The binder in this tutorial covers a surface where helices flank a stretch of β-strand, with small nonpolar side chains lying among many charged ones. That surface belongs to a 3-oxoacyl-ACP reductase from Bacteria candidate phyla, and the sequence shown may be just one domain of the protein. The binder is a nanobody of 112 residues, with three binding loops (CDR1, CDR2 and CDR3) set on a framework. All structures and binding effects described here come from computation, and none is measured.

Target sequence: MGFSADTLRDRVAIVTGASQGIGRAIAVELARVGAHVVACSRRPGALEPVADAVRAEGRRALAVACDVGDARQVDHAVGRTMDTFGRIDLLVNNAG

Starting nanobody: EVQLVESGGGLVQAGGSLRLSCVASGITLRDTGIAWYRQPPGNERDWVATISPKSIYYADSVKGRFTVSRDNAKNTLYLQMNSLEPEDTATYYCWDEFRIIWGQGTLVTVSS

The two are predicted to dock like this:
Amino acid sequence: MGFSADTLRDRVAIVTGASQGIGRAIAVELARVGAHVVACSRRPGALEPVADAVRAEGRRALAVACDVGDARQVDHAVGRTMDTFGRIDLLVNNAG
Amino acid sequence: EVQLVESGGGLVQAGGSLRLSCVASGITLRDTGIAWYRQPPGNERDWVATISPKSIYYADSVKGRFTVSRDNAKNTLYLQMNSLEPEDTATYYCWDEFRIIWGQGTLVTVSS
């Protein structure tokens, strides 16, 4: 499937459960089509490979702690996204 | 080269206070989000607090007892820890959420 690298140019996506598996693949693909990615995990240190892959596509990445079952941590992740990018265009809720 | 170096850890009695420092080099703390995490013995790293140019966030377990602040002239992040409890015993780390870089950590031991 051929999406342009500009399909989501400068859009901002939050991806939960992004450290491995489908969440990681989604985060990288969103970057490939132009999005900046906020990658979230209960263990943000595990997000380094995802953030590296997003940056390899020329996009910006944040790695943020977020246990989606904890409202305070969800507020933290949303707040950091808004602080950094000023917008949220897409939420991929893949945690679990 | 980007580095984060924590200091100020030590042994403290329950109920006491301690201030940790995180000195950054290779980045300007004023312009980025930096967080404190802690790793209790035998456990995973837990988020403690984040300061950004616009906002400050705290985990429920430390809200009201810990205060994060920044000195832009010294490019240094601080964690003021008051009313310390034995459960606060951990190695405390700085974390750059944008560059995905940890500091080396500083050990805090709270004795009862």
């Amino acid at each position: 499937m051929g999406f342009s690298a500009d399909t989501l140019r400068d859009r901002v996506a939050i991806v939960t459960g992004a450290s491995q598996g489908i969440g990681r693949a989604i985060a990288v693909e969103l970057a490939r089509v132009g999005a900046h990615v906020v990658a979230c995990s209960r263990r943000p240190g595990a997000l380094e490979p995802v953030a590296d892959a997003v940056r390899a596509e020329g996009r910006r990445a944040l790695a943020v702690a977020c246990d989606v079952g904890d409202a305070r941590q969800v507020d933290h992740a949303v707040g950091r996204t808004m602080d950094t990018f000023g917008r949220i265009d897409l939420l991929v809720n893949n945690a679990g | 080269e980007v580095q984060l170096v924590e200091s100020g850890g030590g042994l403290v009695q329950a109920g006491g206070s301690l201030r940790l420092s995180c000195v950054a080099s290779g980045i300007t703390l004023r312009d980025t989000g930096i967080a404190w995490y802690r790793q209790p013995p035998g456990n995973e790293r837990d988020w403690v607090a984040t300061i950004s140019p616009k906002s400050i966030y705290y985990a429920d377990s430390v809200k009201g007892r810990f205060t994060v602040s920044r000195d832009n002239a010294k490019n240094t992040l601080y964690l003021q820890m008051n009313s310390l409890e034995p459960e606060d015993t951990a190695t405390y780390y700085c974390w750059d959420e944008f560059r995905i870089i940890w500091g080396q950590g500083t050990l805090v031991t709270v004795s009862s």

Residues are numbered sequentially along each chain, not by an antibody scheme. At the start, the nanobody's CDR2 lies against the target helix bearing His76, Gly79, Arg80 and Asp83. CDR3 runs along the target strand at Leu62 and Ala63 and reaches a second helix at Glu48 and Ala51. Each trial makes one swap in the best design so far and is compared with that design.

## Trial 1: CDR3, position 99

Q: The binder's Arg99 only grazes the target's Arg55. What does Arg99→His do?

A: Predicted binding is about the same, and the starting design stays in place. His99 makes no lasting contact with the target. Replacing a positive charge near another might seem useful, but the two arginines are probably too loosely associated for it to matter.

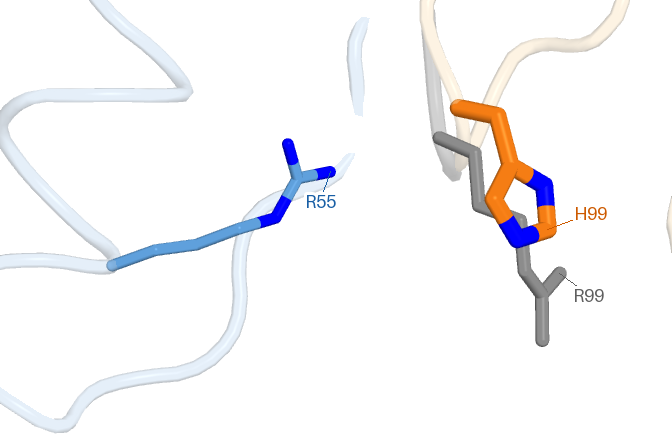
Arg99→His near the target's Arg55, with the old side chain in gray, the new one in orange and target residues in blue. In every panel, a dashed line is a polar contact in that particular model; some don't hold up in repeat predictions, and the text doesn't count them.

## Trial 2: CDR2, position 57

Q: The binder's Tyr57 rests on the target's His76, Gly79 and Arg80, and hydrogen-bonds to Asp83 and the Gly79 backbone. How does Tyr57→Pro fare?

A: The swap is expected to hurt badly and is dropped. The model can no longer place the nanobody with confidence. Proline has neither the broad ring nor the hydroxyl of tyrosine, so it probably cannot replace those contacts, and it may also distort the binder's backbone.

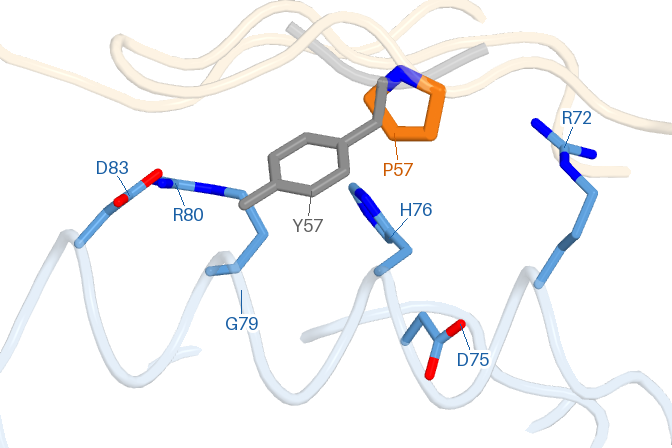
Tyr57→Pro with target residues including His76, Gly79, Arg80 and Asp83.

## Trial 3: CDR3, position 100

Q: The binder's Ile100 sits against the target's Glu48, Ala51 and Ala63. What follows from Ile100→Arg?

A: Predicted binding is far weaker, so isoleucine stays. No reliable bound arrangement emerges. Arginine could in principle pair with Glu48, but its long, charged side chain is likely a poor fit beside the two target alanines.

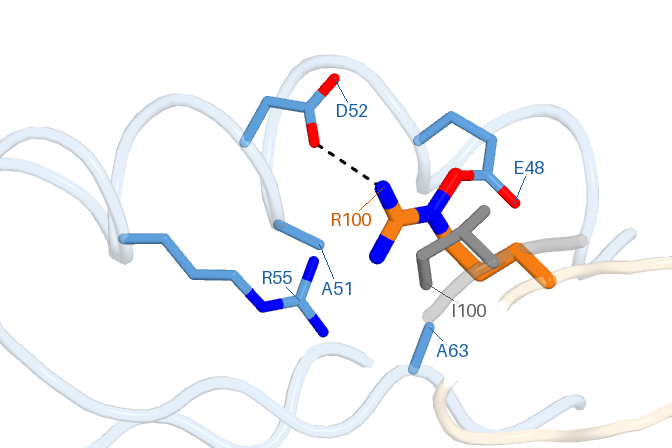
Ile100→Arg with the target's Glu48, Ala51, Asp52, Arg55 and Ala63.

## Trial 4: CDR2, position 52

Q: The binder's Ser52 hydrogen-bonds to the target's Asp83. What is the effect of Ser52→His?

A: This swap is expected to hurt, and it is set aside. His52 leans on the target's Arg80 and Asp83 without forming the hydrogen bond, and the binder's Lys54 loses its contact with Asp83. A small hydroxyl seems to fit here better than a ring that may displace its neighbors.

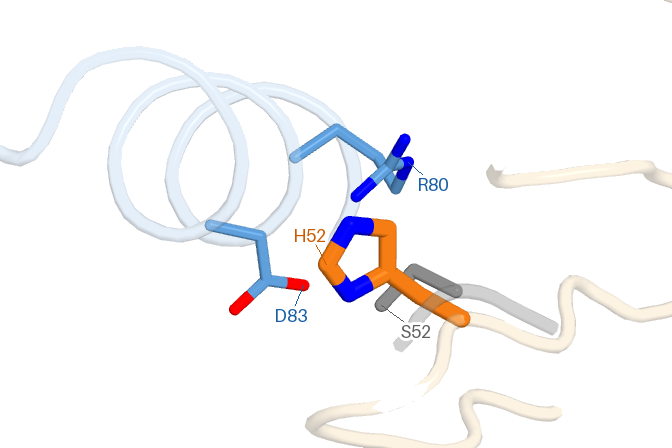
Ser52→His beside the target's Arg80 and Asp83.

## Trial 5: CDR2, position 50

Q: The binder's Thr50 both touches and hydrogen-bonds to the target's His76. Where does Thr50→Ser leave the design?

A: Predicted binding is weaker, and threonine is retained. Ser50 keeps both interactions, and the binder's Trp47 even gains a contact with the target's Arg72, so the contacts do not explain the loss. Threonine's extra methyl group may help hold the hydroxyl in position.

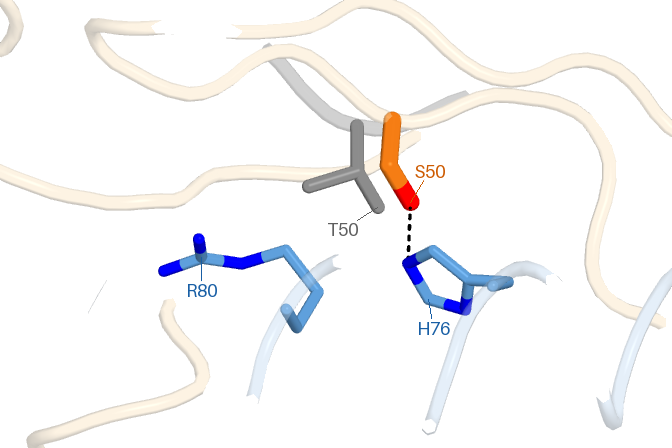
Thr50→Ser with the target's His76 and Arg80.

## Trial 6: CDR3, position 100

Q: The binder's Ile100 lies against the target's Glu48, Ala51 and Ala63. What happens with Ile100→Ala?

A: Predicted binding is stronger, and this becomes the best design so far. Ala100 keeps only the Glu48 contact of those three. Elsewhere, the binder's Trp95 gains a hydrogen bond to the backbone of the target's Ala63, and the binder's Glu44 forms a salt bridge with the target's Arg42. Together with the arginine result, this suggests that space is limited and that a small side chain lets the nanobody settle more favorably.

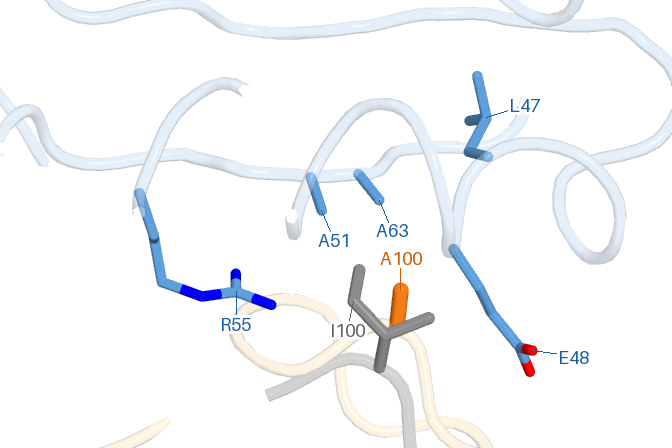
Ile100→Ala with target residues including Leu47, Glu48, Ala51 and Ala63.

## Trial 7: CDR1, position 33

Q: The binder's Gly33 just brushes the target's Arg80. What comes of Gly33→Arg?

A: It is expected to hurt severely, and glycine remains. The prediction gives no dependable placement for the binder. A long, positive side chain would probably crowd the interface and repel Arg80. A residue with little contact can still matter by leaving room.

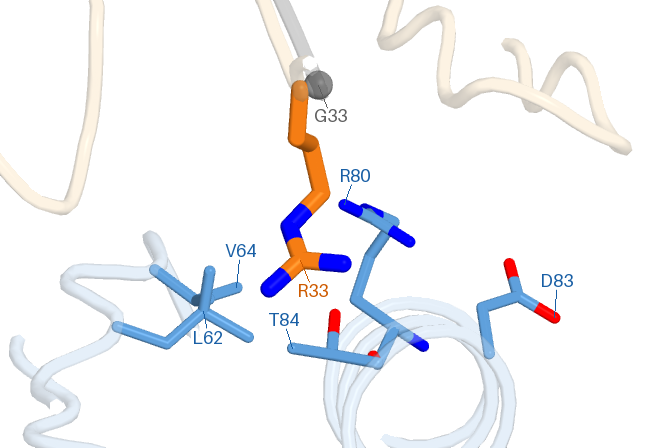
Gly33→Arg, laid onto the earlier design's pose, with the target's Leu62, Val64, Arg80, Asp83 and Thr84.

## Trial 8: CDR2, position 58

Q: The binder's Tyr58 makes only glancing contact with the target's Arg72. How does Tyr58→Phe compare?

A: There is little change in predicted binding, and the swap is not adopted. Phe58 is just as marginal to Arg72. The hydroxyl that distinguishes tyrosine from phenylalanine appears to have no job at this interface.

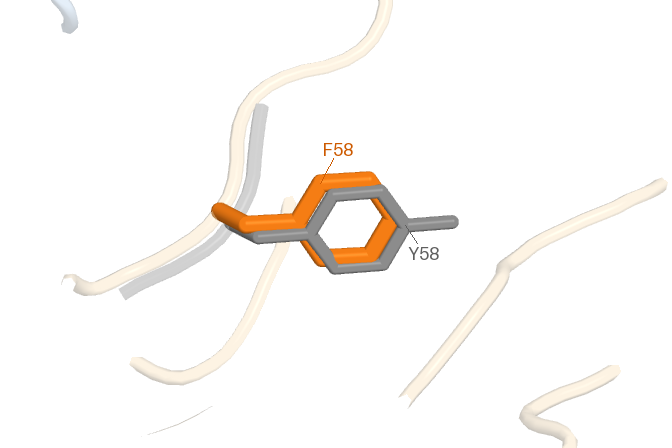
Tyr58→Phe, with no target residue near enough to be drawn.

## Trial 9: CDR2, position 55

Q: The binder's Ser55 hydrogen-bonds to the target's Asp83. What does Ser55→Arg bring?

A: The swap is expected to help, and it joins Ala100 in the best design so far. The binder's new Arg55 forms a salt bridge with Asp83. The likely benefit is that a neutral hydrogen bond gives way to an attraction between opposite charges, at a position that seems to have room for a long side chain.

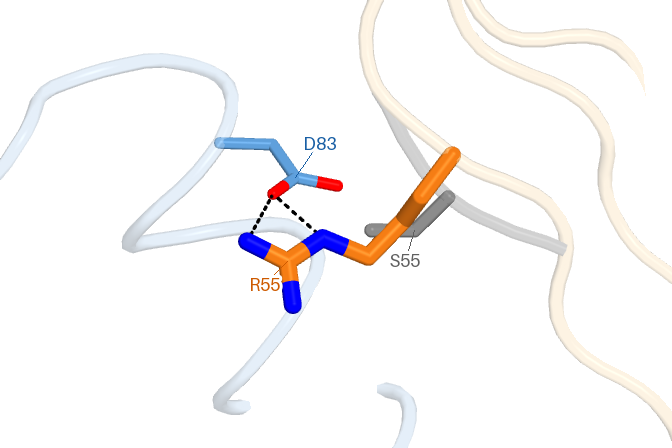
The binder's Ser55→Arg beside the target's Asp83.

## Trial 10: CDR3, position 97

Q: The binder's Glu97 touches the target's Leu62 and Arg80, forms a salt bridge with Arg80, and hydrogen-bonds backbone to backbone with Ala63. What is the result of Glu97→Asp?

A: Predicted binding is stronger, so Asp97 is carried forward with Ala100 and Arg55. Aspartate keeps the salt bridge, the backbone bond and the Leu62 contact, though it no longer presses against Arg80. The binder's Arg55 gains a hydrogen bond to the backbone of the target's Gly79, and the binder's Phe98 meets the target's Arg60, while Ala100 loses a contact with the target's Leu47. The shorter acid may supply the same charge with a better fit.

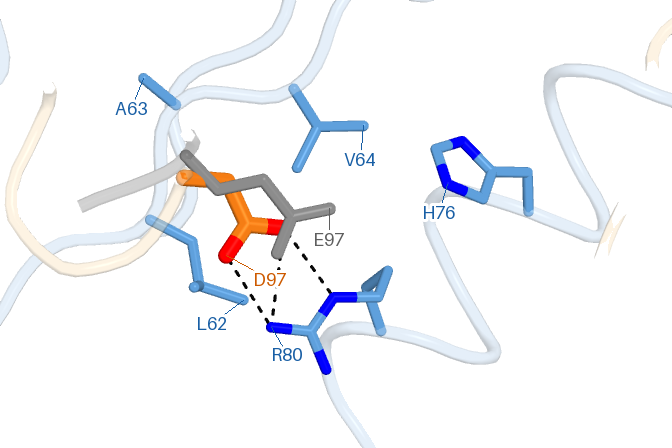
Glu97→Asp with the target's Leu62, Ala63, Val64, His76 and Arg80.

## Trial 11: CDR2, position 53

Q: The binder's Pro53 has no consistent contact with the target. What does Pro53→Ser do?

A: The swap is expected to be about neutral, and proline stays. Ser53 does not engage the target either. Proline can stiffen a loop, but the modelled interface does not seem to depend on that here.

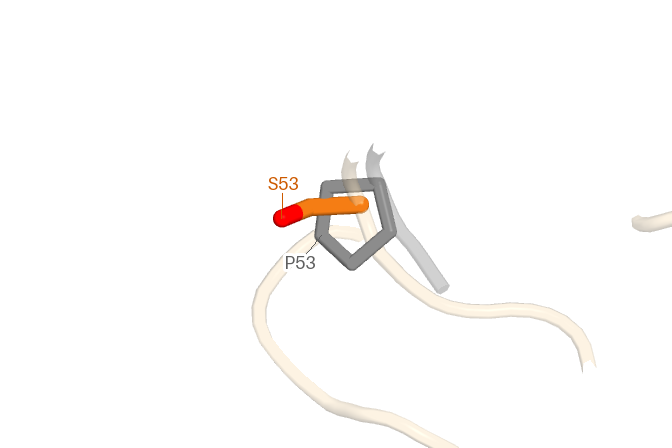
Pro53→Ser, with no target residue close enough to appear.

## Trial 12: CDR2, position 57

Q: The binder's Tyr57 now lies on the target's His76 and Gly79, with hydrogen bonds to Asp83 and the Gly79 backbone. How does Tyr57→Met turn out?

A: Predicted binding is much weaker, and tyrosine is kept. Met57 touches only His76 and makes neither hydrogen bond. The binder's Arg55 also loses its bond to Gly79, and its Tyr37 comes off the target's Pro44. New contacts, from the binder's Arg55 to the target's Asp83 and from its Asp97 to the target's Val64, do not compensate. As with proline, the likely problem is losing a flat ring and a hydroxyl together.

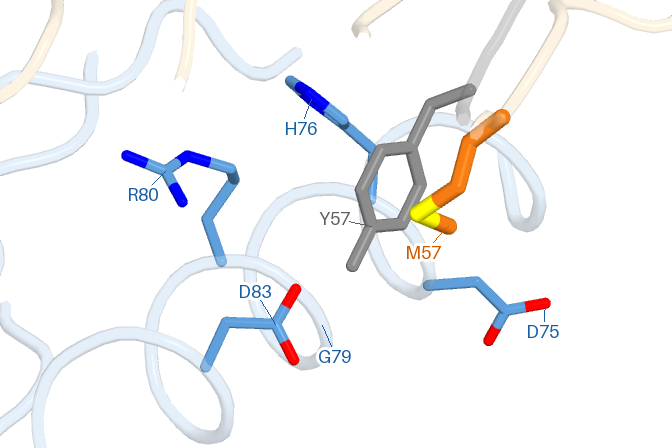
Tyr57→Met with the target's Asp75, His76, Gly79, Arg80 and Asp83.

## Trial 13: CDR1, position 32

Q: The binder's Thr32 makes no regular contact with the target. What is the effect of Thr32→Ser?

A: Predicted binding hardly moves, and the design is left as it is. Ser32 also stays clear of the target. Removing a methyl group probably matters little this far out, in contrast to the same swap at position 50, directly against the target's His76.

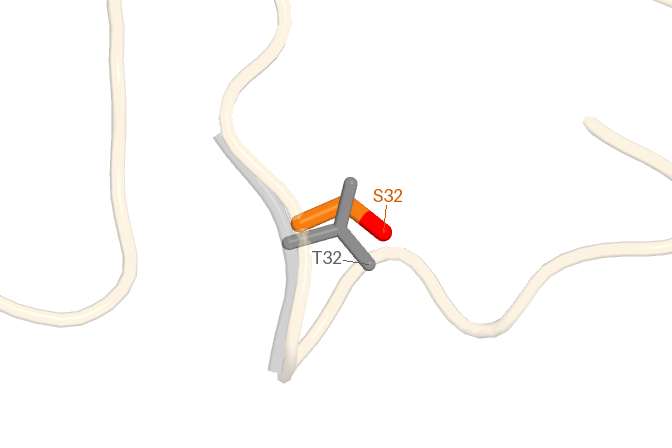
Thr32→Ser, with no target residue within drawing distance.

## Trial 14: CDR3, position 98

Q: The binder's Phe98 rests against the target's Arg60, Leu62 and Thr84. What happens with Phe98→Ser?

A: Predicted binding stays roughly level, so the swap is not taken up. Ser98 gives up the ring's contacts but hydrogen-bonds through its backbone to the target's Arg55, and the binder's Ser52 now touches the target's Arg80. These gains may offset the loss, or the ring may contribute less than its contacts suggest.

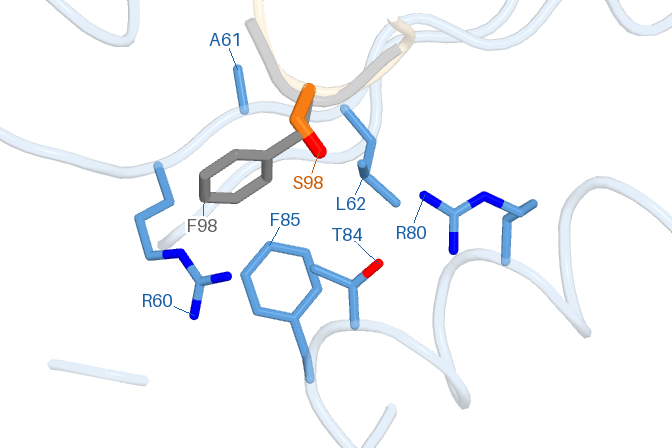
Phe98→Ser with target residues including Arg60, Leu62 and Thr84.

## Trial 15: CDR2, position 58

Q: The binder's Tyr58 still only skims the target's Arg72. With Arg55 and Asp97 now in the binder, what does Tyr58→Phe do?

A: Once again it is expected to make little difference, and tyrosine stays. Phe58 has the same faint contact with Arg72. The intervening swaps apparently give the hydroxyl no new role.

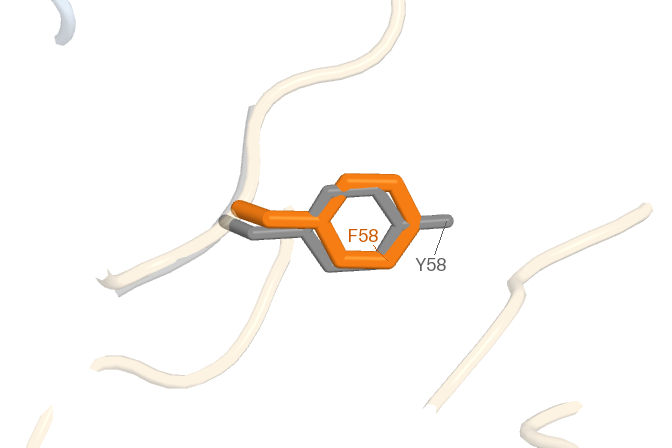
Tyr58→Phe in the updated design, with no target residue near enough to show.

## Trial 16: CDR3, position 97

Q: The binder's Asp97 touches the target's Leu62, pairs with the Ala63 backbone and forms a salt bridge with Arg80. What follows from Asp97→Phe?

A: The swap is expected to hurt greatly and is discarded. The model finds no convincing way to dock the variant. Phenylalanine removes the negative charge facing Arg80, and its bulk may also disturb the backbone pairing.

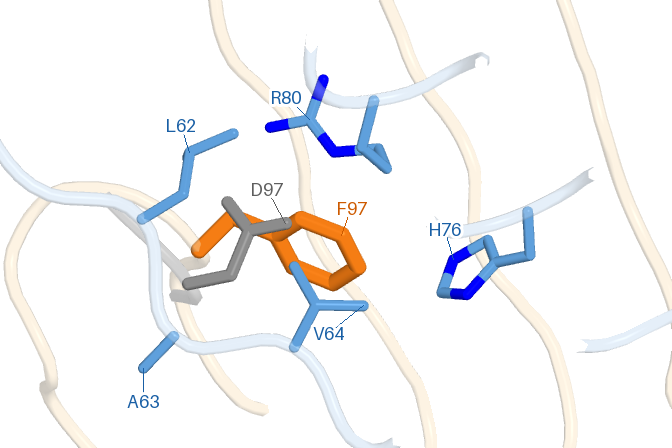
Asp97→Phe, laid onto the earlier design's pose, with the target's Leu62, Ala63, Val64, His76 and Arg80.

## Trial 17: CDR3, position 97

Q: The binder's Asp97 has the same contacts with the target's Leu62, Ala63 and Arg80. How does Asp97→Leu fare?

A: Predicted binding is far weaker, and aspartate stays. The binder's placement is again uncertain. Leucine is close to aspartate in shape and might suit the neighboring Leu62, yet it does poorly too. Since both acids support a modelled complex and neither nonpolar residue does, the charge probably matters most.

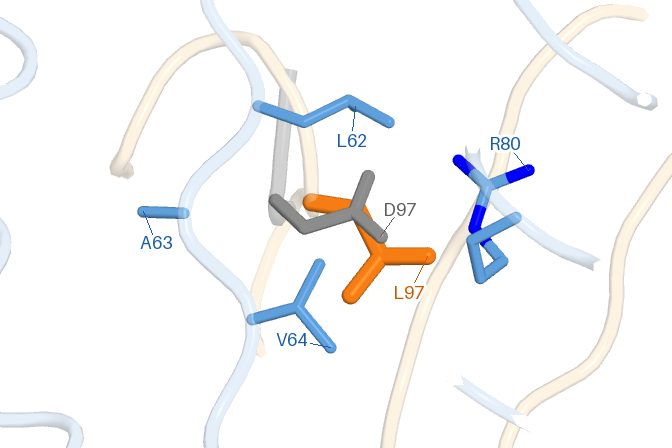
Asp97→Leu, laid onto the earlier design's pose, with the target's Leu62, Ala63, Val64 and Arg80.

## The final design

The best design overall carries Ser55→Arg + Glu97→Asp + Ile100→Ala. Its predicted binding is far stronger than that of the starting nanobody, and its interface is modelled with confidence.

Final nanobody: EVQLVESGGGLVQAGGSLRLSCVASGITLRDTGIAWYRQPPGNERDWVATISPKRIYYADSVKGRFTVSRDNAKNTLYLQMNSLEPEDTATYYCWDDFRAIWGQGTLVTVSS

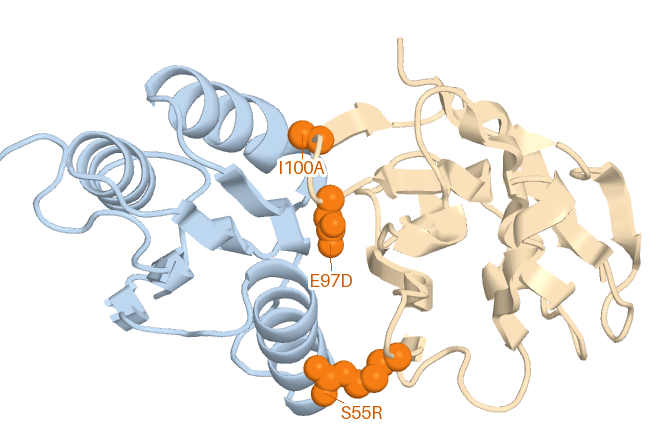
The whole final complex, with the target in pale blue, the binder in pale orange and the side chains that differ from the start as orange spheres.

## What this target wants

Along the target helix from His76 to Asp83, the predictions favor a closely fitted polar CDR2. That means tyrosine at binder position 57, threonine at 50 against the target's His76, and serine at 52 and arginine at 55 to engage the target's Asp83.

In CDR3, they favor an acid at 97, preferably aspartate, to pair with the target's Arg80 while its backbone bonds to the strand at Ala63. They also favor a small residue, alanine, at 100. The binder's Tyr37, Trp47, Asp60 and Trp95 add further contacts, though no trial tests them. Binder positions 32, 53, 58, 98 and 99 tolerate the swaps tried.

The predictions argue against nonpolar residues at binder position 97, arginine at 33 or 100, histidine at 52, serine at 50, and proline or methionine at 57. Added charge is expected to help where it has both a partner and enough room.